User: The target is a Halobacterial output domain-containing protein from Halobacteria, possibly a single domain of it.

Target sequence: MTKTDVVTSVVKAVAAQDGVEPAELDLLYEYIDPEILENLCDQEKGDWNFTFQYSDHQVTLTHEGQIFVDGVLHTTSVSTTGE

Starting antibody Fv: VH: EVQLQESGPSLVKPSQTLSLTCSVTGDSMTYNHWSWIRKFPGNKLEYMGYIYNEELIYYHPSLKSRISITRDTSKNQYYLQLNSVTTEDTATYYCASIQRPVWGAGTTVTVSS VL: DIVLTQSPATLSVTPGDSVSLSCRASQSVLNFLHWYQQKSHESPRLLIKYANELESGIPSRFSGSGSGTDFTLSINSVETEDFGMYFCQQEKKAPITFGGGTKLEIK

Co-folded model of the target and the binder:
Amino acid sequence: MTKTDVVTSVVKAVAAQDGVEPAELDLLYEYIDPEILENLCDQEKGDWNFTFQYSDHQVTLTHEGQIFVDGVLHTTSVSTTGE
Amino acid sequence: EVQLQESGPSLVKPSQTLSLTCSVTGDSMTYNHWSWIRKFPGNKLEYMGYIYNEELIYYHPSLKSRISITRDTSKNQYYLQLNSVTTEDTATYYCASIQRPVWGAGTTVTVSS
Amino acid sequence: DIVLTQSPATLSVTPGDSVSLSCRASQSVLNFLHWYQQKSHESPRLLIKYANELESGIPSRFSGSGSGTDFTLSINSVETEDFGMYFCQQEKKAPITFGGGTKLEIK
């Protein structure tokens, strides 16, 4: 219950960038397997950034739990097992 | 093997609430868009909505004022409530994950006085 | 809403014939277009995903083509078990929509 789901966080970040509700966006699973994102965020070690396409946006996740949409930082709420 | 099964009443009176349950077996409910889809007489399919989790829920705009989709992960179930039904809500209702894909067998609900 | 228009509404054929079913979208759905078969008293069965990817367990006589707005489902040498309804479905943009269907029936 305390862990923020990475899929939810990504969808909300992109929705905020576009000024729309999360449910109005393209389905994330059409662009990336949600389990890949969850597995990445479960990593306990390393410095990493991961960039993928979601709709018309480039989304970057960092090991610190940050989410960038087209280079713009959004509020971090993703739990990571890394640093 | 993932299996979905719908349960609920087969007859509902106009103005009442239609409540259906989908039981999911063979996998957890995570990372899926658990959907309700209905098929009207005449073979028209309508995607009603999905739940991914409590913060990501989608409803078809024509149903938004009277639909609710919820889940209980401890029971591995998700639910449809459709308020204020009319005879035009008579349909076969399916629970499904089109992402997988997997569909339930469907349950026919008739709305009649 | 993205409208999917299927034609013909009904297609009457003899087993062994080859057929093509059309699905046209009111705006581009890229390749986010899927084909389902539904026989009487059964749930829909996915045949083709992403315009042209054959689903596991589906006979190779089924194939899909197209992108953007124009899509085709082809059945090479129709068999008796192929009769039923065929629907296209898009998931590029909410709301997710289905076509009105093509009924494939015996001549």

All structures and binding effects here are predictions, not measurements.

Numbering runs sequentially along each chain, with H: and L: marking the antibody's heavy and light chains and no prefix marking the target. What does H:Y52R + H:L56V do?

Reply: H:Tyr52 rests against Val7, and H:Leu56 against Val11. Predicted binding is much weaker than for the starting design. The mutant has no reliable pose, but a charged arginine and a shorter valine may suit these nonpolar partners poorly.

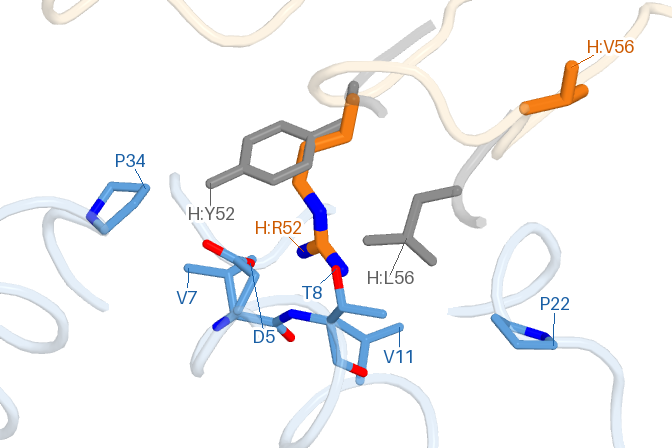
H:Y52R + H:L56V is overlaid on the earlier pose near Val7 and Val11, with old side chains gray, new ones orange and target residues blue. The close-ups each come from a single predicted structure, whose polar contacts are dashed; the description keeps to bonds found in a majority of the models.

User: What about L:E91W?

Reply: L:Glu91 hydrogen-bonds to Tyr29 and lies against both it and the like-charged Glu30. Predicted affinity falls sharply. No dependable pose emerges; tryptophan removes the charge conflict but is probably too bulky here.

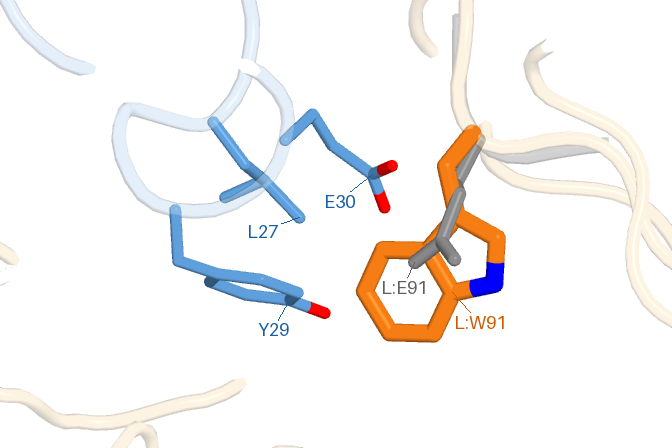
L:E91W is shown with Leu27, Tyr29 and Glu30.

User: And H:Y52F + H:L56V?

Reply: These again replace the residues touching Val7 and Val11. The pair is predicted to impair binding. With the pose uncertain, the cost could come from the missing hydroxyl, the shorter aliphatic side chain or both.

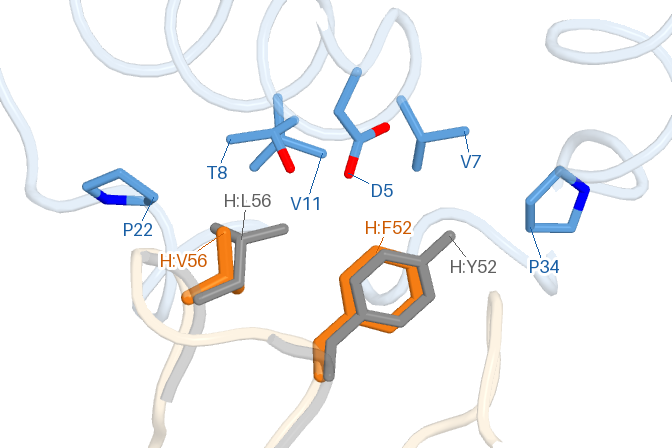
H:Y52F + H:L56V appears beside Val7, Val11 and Pro34.

User: How does H:E55N + L:K92Y fare?

Reply: H:Glu55 forms a salt bridge with Lys12, and L:Lys92 forms one with Asp26. The changes are predicted to diminish binding greatly. The new contacts are unclear, but neither neutral replacement can make a salt bridge, which may explain the loss.

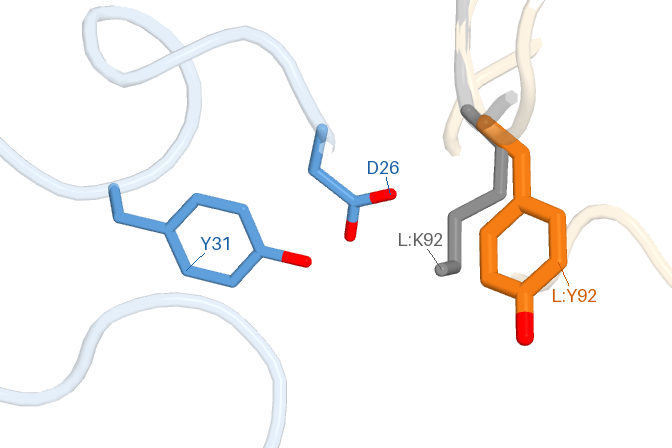
L:K92Y is overlaid on the earlier pose near Asp26 and Tyr31.

User: What happens with H:N53T + L:E91Y?

Reply: H:Asn53 hydrogen-bonds to Thr8, while L:Glu91 contacts Tyr29 and Glu30. Predicted binding is far weaker, and the mutant cannot be placed reliably. Another large ring at L:91 suggests crowding, though the threonine may contribute.

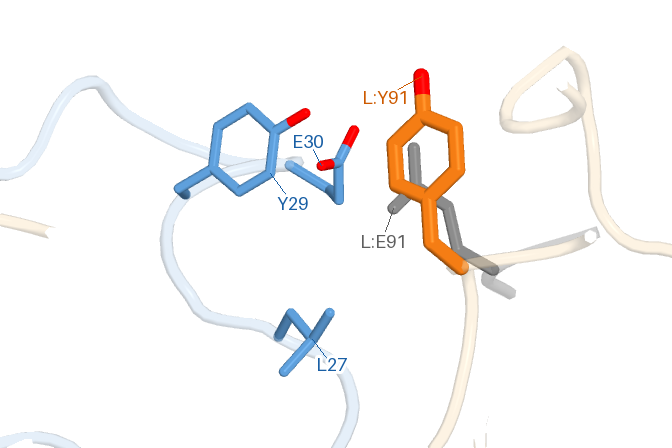
L:E91Y is drawn with Leu27, Tyr29 and Glu30.

User: And H:E55Q + L:E91S?

Reply: This replaces the glutamate paired with Lys12 and the one beside Tyr29 and Glu30. Predicted affinity rises, so both changes carry forward in the best design so far. H:Gln55 touches Thr4, and L:Ser91 leaves Tyr29 but hydrogen-bonds to Glu30. L:Lys92 also settles against Asp26, while H:Tyr50 loses Leu27. Trading charge repulsion for a small hydrogen-bond donor plausibly helps, though neither change is isolated.

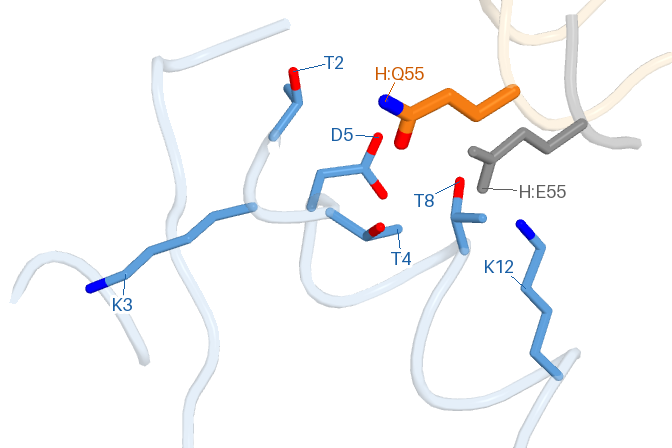
H:E55Q is shown near Thr4, Thr8 and Lys12.

User: On that design, what does H:Y52F + L:K92H do?

Reply: H:Tyr52 touches Val7 and Pro34. L:Lys92 has its Asp26 salt bridge and a backbone hydrogen bond to Leu27. The pair is predicted to be very harmful. H:Phe52 keeps only Val7, and L:His92 merely grazes Asp26 and Tyr31, although H:Tyr50 regains Leu27. Shorter and mostly neutral, histidine probably substitutes poorly for lysine, and losing Pro34 may add to the cost.

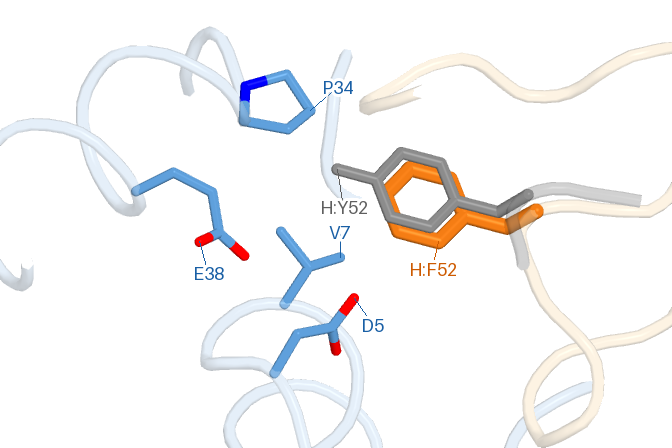
H:Y52F appears with Val7, Pro34 and Glu38.

User: What about H:Q99I + L:K92F?

Reply: H:Gln99 lies against Tyr29, and L:Lys92 pairs with Asp26. Predicted affinity falls steeply. There is no trustworthy pose, but the lost positive charge is again a suspect, alongside the branched isoleucine.

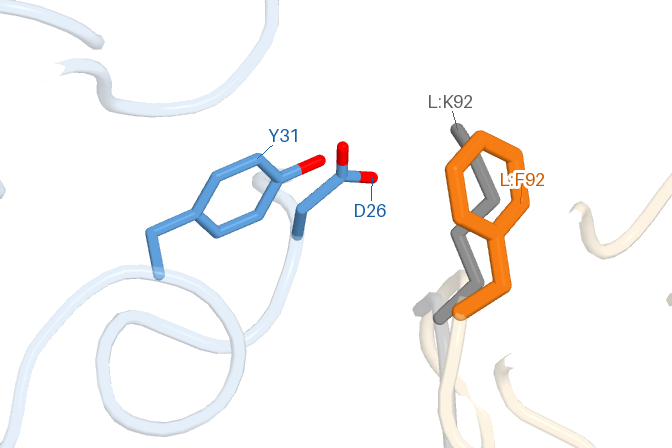
L:K92F is drawn beside Asp26 and Tyr31.

User: What does H:Y31S do alone?

Reply: H:Tyr31 lies across Glu35 and Glu38. The change is predicted to impair binding. Serine still touches Glu35 and hydrogen-bonds to Glu38, so the ring's broad surface seems worth more than that new bond.

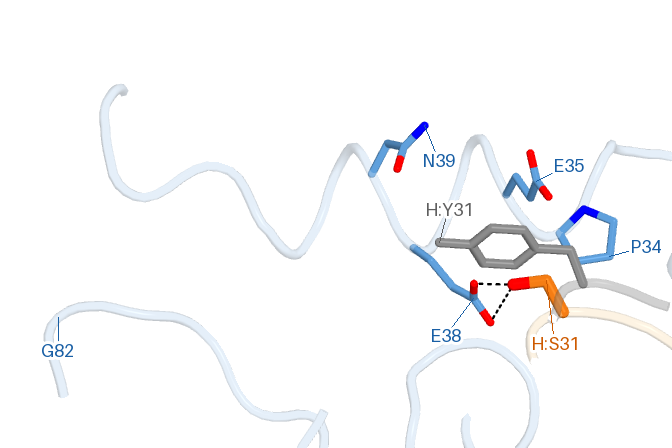
H:Y31S is shown with Glu35 and Glu38.

User: And H:L56F + H:Q99L?

Reply: H:Leu56 contacts Val11, and H:Gln99 contacts Tyr29. Predicted binding is weaker. Both replacements keep those partners, but H:His33 loses Tyr29 and H:Tyr52 loses Pro34. The new shapes may disturb how their neighbors fit.

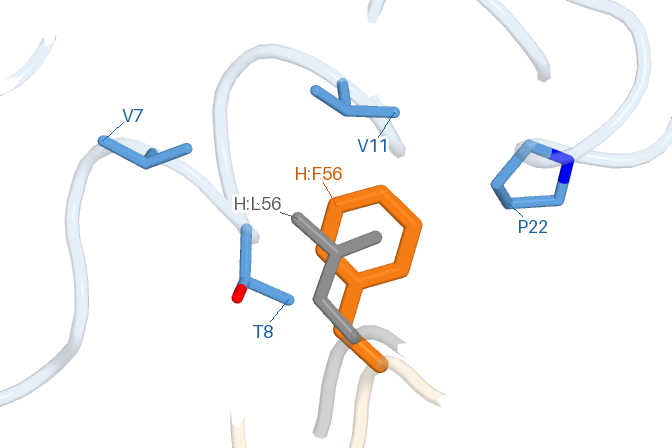
H:L56F appears near Val7, Thr8 and Val11.

User: How about H:I98D?

Reply: H:Ile98 only brushes Tyr29. This change is predicted to boost binding and joins the best design so far. Aspartate makes fuller contact with Tyr29, probably reflecting a better local fit. No salt bridge or hydrogen bond appears, so any role for its charge is unexplained.

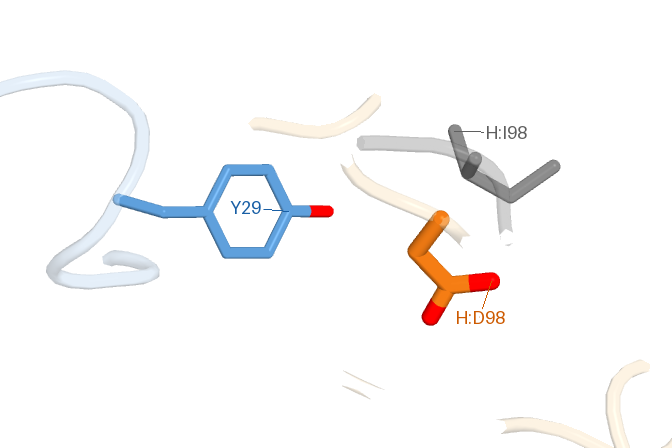
H:I98D is drawn with Tyr29.

User: What follows from H:Y31S + H:Q55E?

Reply: H:Tyr31 covers Glu35 and Glu38, while H:Gln55 now both touches and hydrogen-bonds to Thr4. Predicted affinity falls. Serine again touches Glu35 and bonds to Glu38, and glutamate stays against Thr4 without the hydrogen bond. Since H:Y31S was unfavorable alone, it could account for this result.

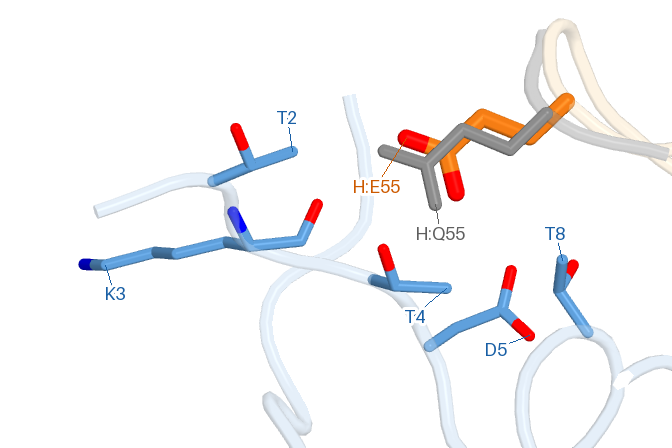
H:Q55E is shown near Thr4, Asp5 and Thr8.

User: And H:Y52A + H:L56G?

Reply: Here H:Tyr52 touches Val7 and Pro34 and hydrogen-bonds to Glu38, while H:Leu56 meets Val11. The pair is predicted to impair binding severely. Neither replacement holds a steady contact, the pose shifts, H:Asn53 loses a hydrogen bond to Asp5, and H:Gln55 leaves Thr4. The original side chains likely anchor this loop on the nonpolar patch.

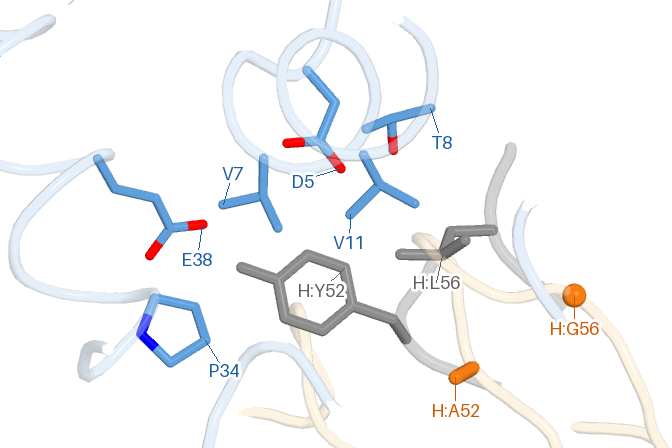
H:Y52A + H:L56G appears with Val7, Val11, Pro34 and Glu38.

User: What does H:L56W do?

Reply: It replaces the leucine against Val11. Predicted binding is much weaker. Tryptophan still reaches Val11, but H:Asn53 loses its bond to Asp5 and H:Gln55 no longer sits snugly against Thr4. The large ring probably displaces neighboring parts of the loop.

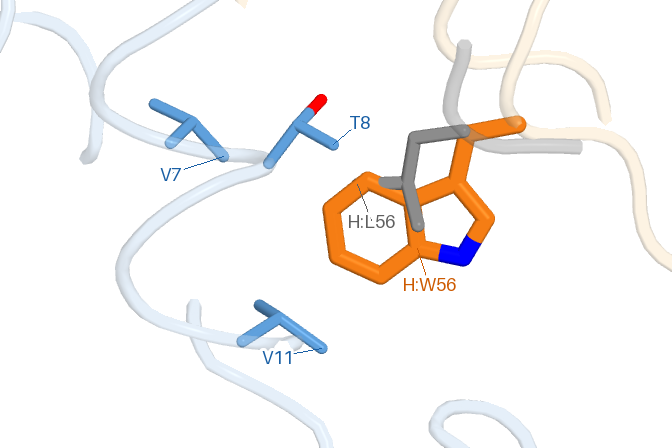
H:L56W is drawn beside Val7, Thr8 and Val11.

User: How does H:H33Y + H:Q55E fare?

Reply: H:His33 touches Tyr29, and H:Gln55 hydrogen-bonds to Thr4. Together the changes are predicted to improve binding, and both enter the best design so far. H:Tyr33 spans Tyr29 and Pro34, while H:Glu55 rests against Thr8. The longer aromatic side chain reaching proline is a plausible reason, but the two effects cannot be separated.

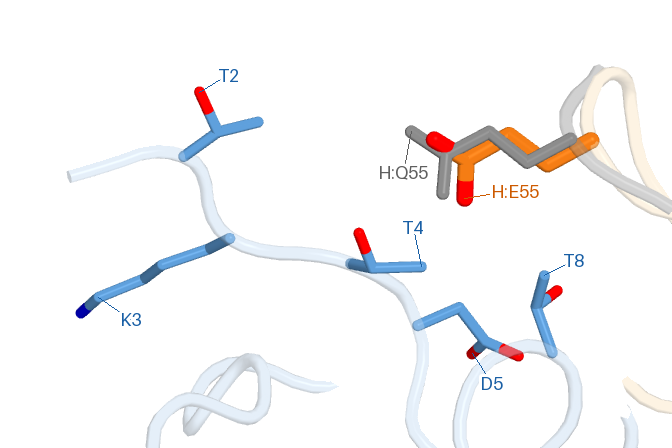
H:Q55E appears with Thr4, Asp5 and Thr8.

User: What about L:F32M?

Reply: L:Phe32 lies against Glu30 and Tyr31. Predicted binding is essentially unchanged, and phenylalanine stays. Methionine keeps both contacts, suggesting that nonpolar bulk matters more here than aromaticity.

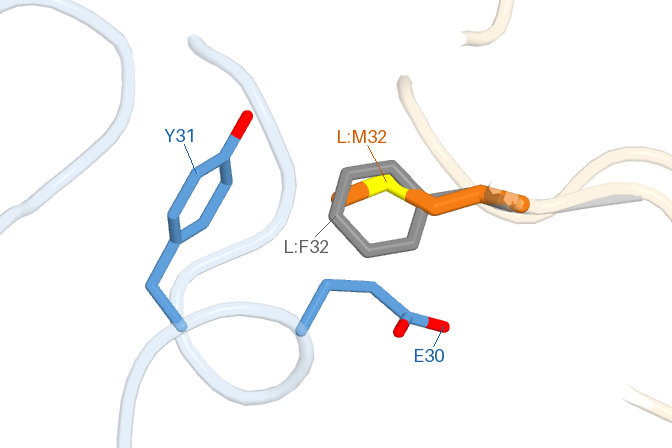
L:F32M is shown beside Glu30 and Tyr31.

User: And H:Y33M + L:K92H?

Reply: H:Tyr33 contacts Tyr29 and Pro34, while L:Lys92 engages Asp26 and the Leu27 backbone. This mutant is predicted to diminish binding sharply. Methionine keeps only Tyr29, histidine scarcely reaches Asp26, and neighboring L:Lys93 loses its own Asp26 contact. Both the missing salt bridge and the reduced packing could contribute.

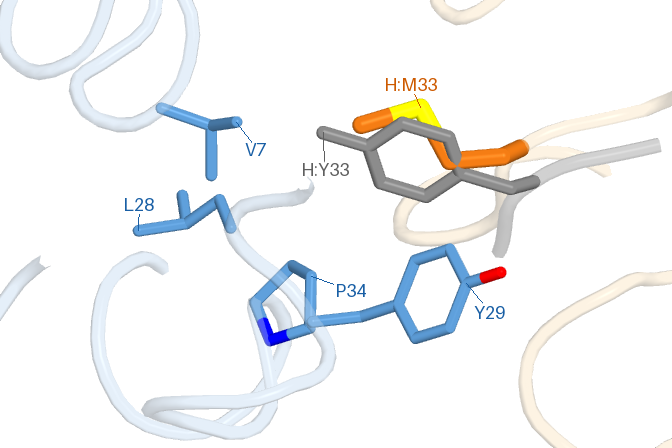
H:Y33M is drawn with Tyr29 and Pro34.

User: Which design is best overall?

Reply: It carries H:H33Y + H:I98D + L:E91S, with H:55 back at its original glutamate. Its predicted binding is far stronger than the starting design's, and its interface is modelled with confidence.

Final sequence: VH: EVQLQESGPSLVKPSQTLSLTCSVTGDSMTYNYWSWIRKFPGNKLEYMGYIYNEELIYYHPSLKSRISITRDTSKNQYYLQLNSVTTEDTATYYCASDQRPVWGAGTTVTVSS VL: DIVLTQSPATLSVTPGDSVSLSCRASQSVLNFLHWYQQKSHESPRLLIKYANELESGIPSRFSGSGSGTDFTLSINSVETEDFGMYFCQQSKKAPITFGGGTKLEIK

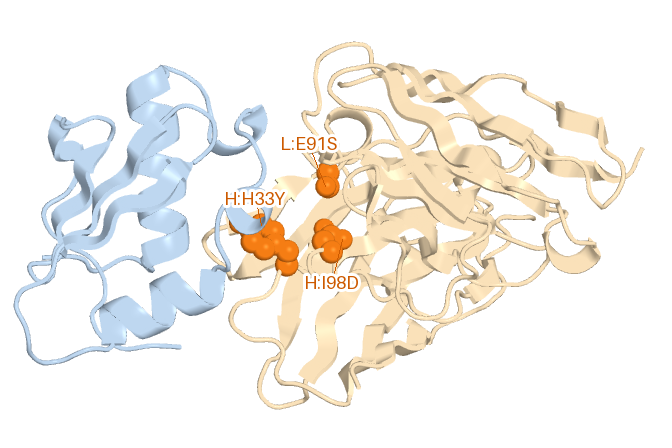
The whole final complex shows the target in pale blue and the binder in pale orange, with side chains that differ from the start as orange spheres.

User: What does this target want from a binder?

Reply: The predictions favor aromatic packing from the heavy chain: H:Tyr31 over Glu35 and Glu38, H:Tyr33 across Tyr29 and Pro34, and H:Tyr52 against Val7 and Pro34 with a hydrogen bond to Glu38. Val11 is best matched by a medium-sized nonpolar residue, H:Leu56. H:Asp98 and H:Gln99 add contact with Tyr29.

On the light chain, they favor complementing the target's acids, with small, polar L:Ser91 joining L:Tyr50 in hydrogen-bonding to Glu30, and positive L:Lys92 pairing with Asp26. L:32 accepts phenylalanine or methionine.

They argue against large rings at L:91 or H:56, shrinking H:Tyr31 to serine, stripping down H:Tyr52 and H:Leu56 together, and removing the charge at L:92. The preferences at H:33, H:52, H:99 and L:92, and for serine at L:91, are less certain because they rest on paired changes.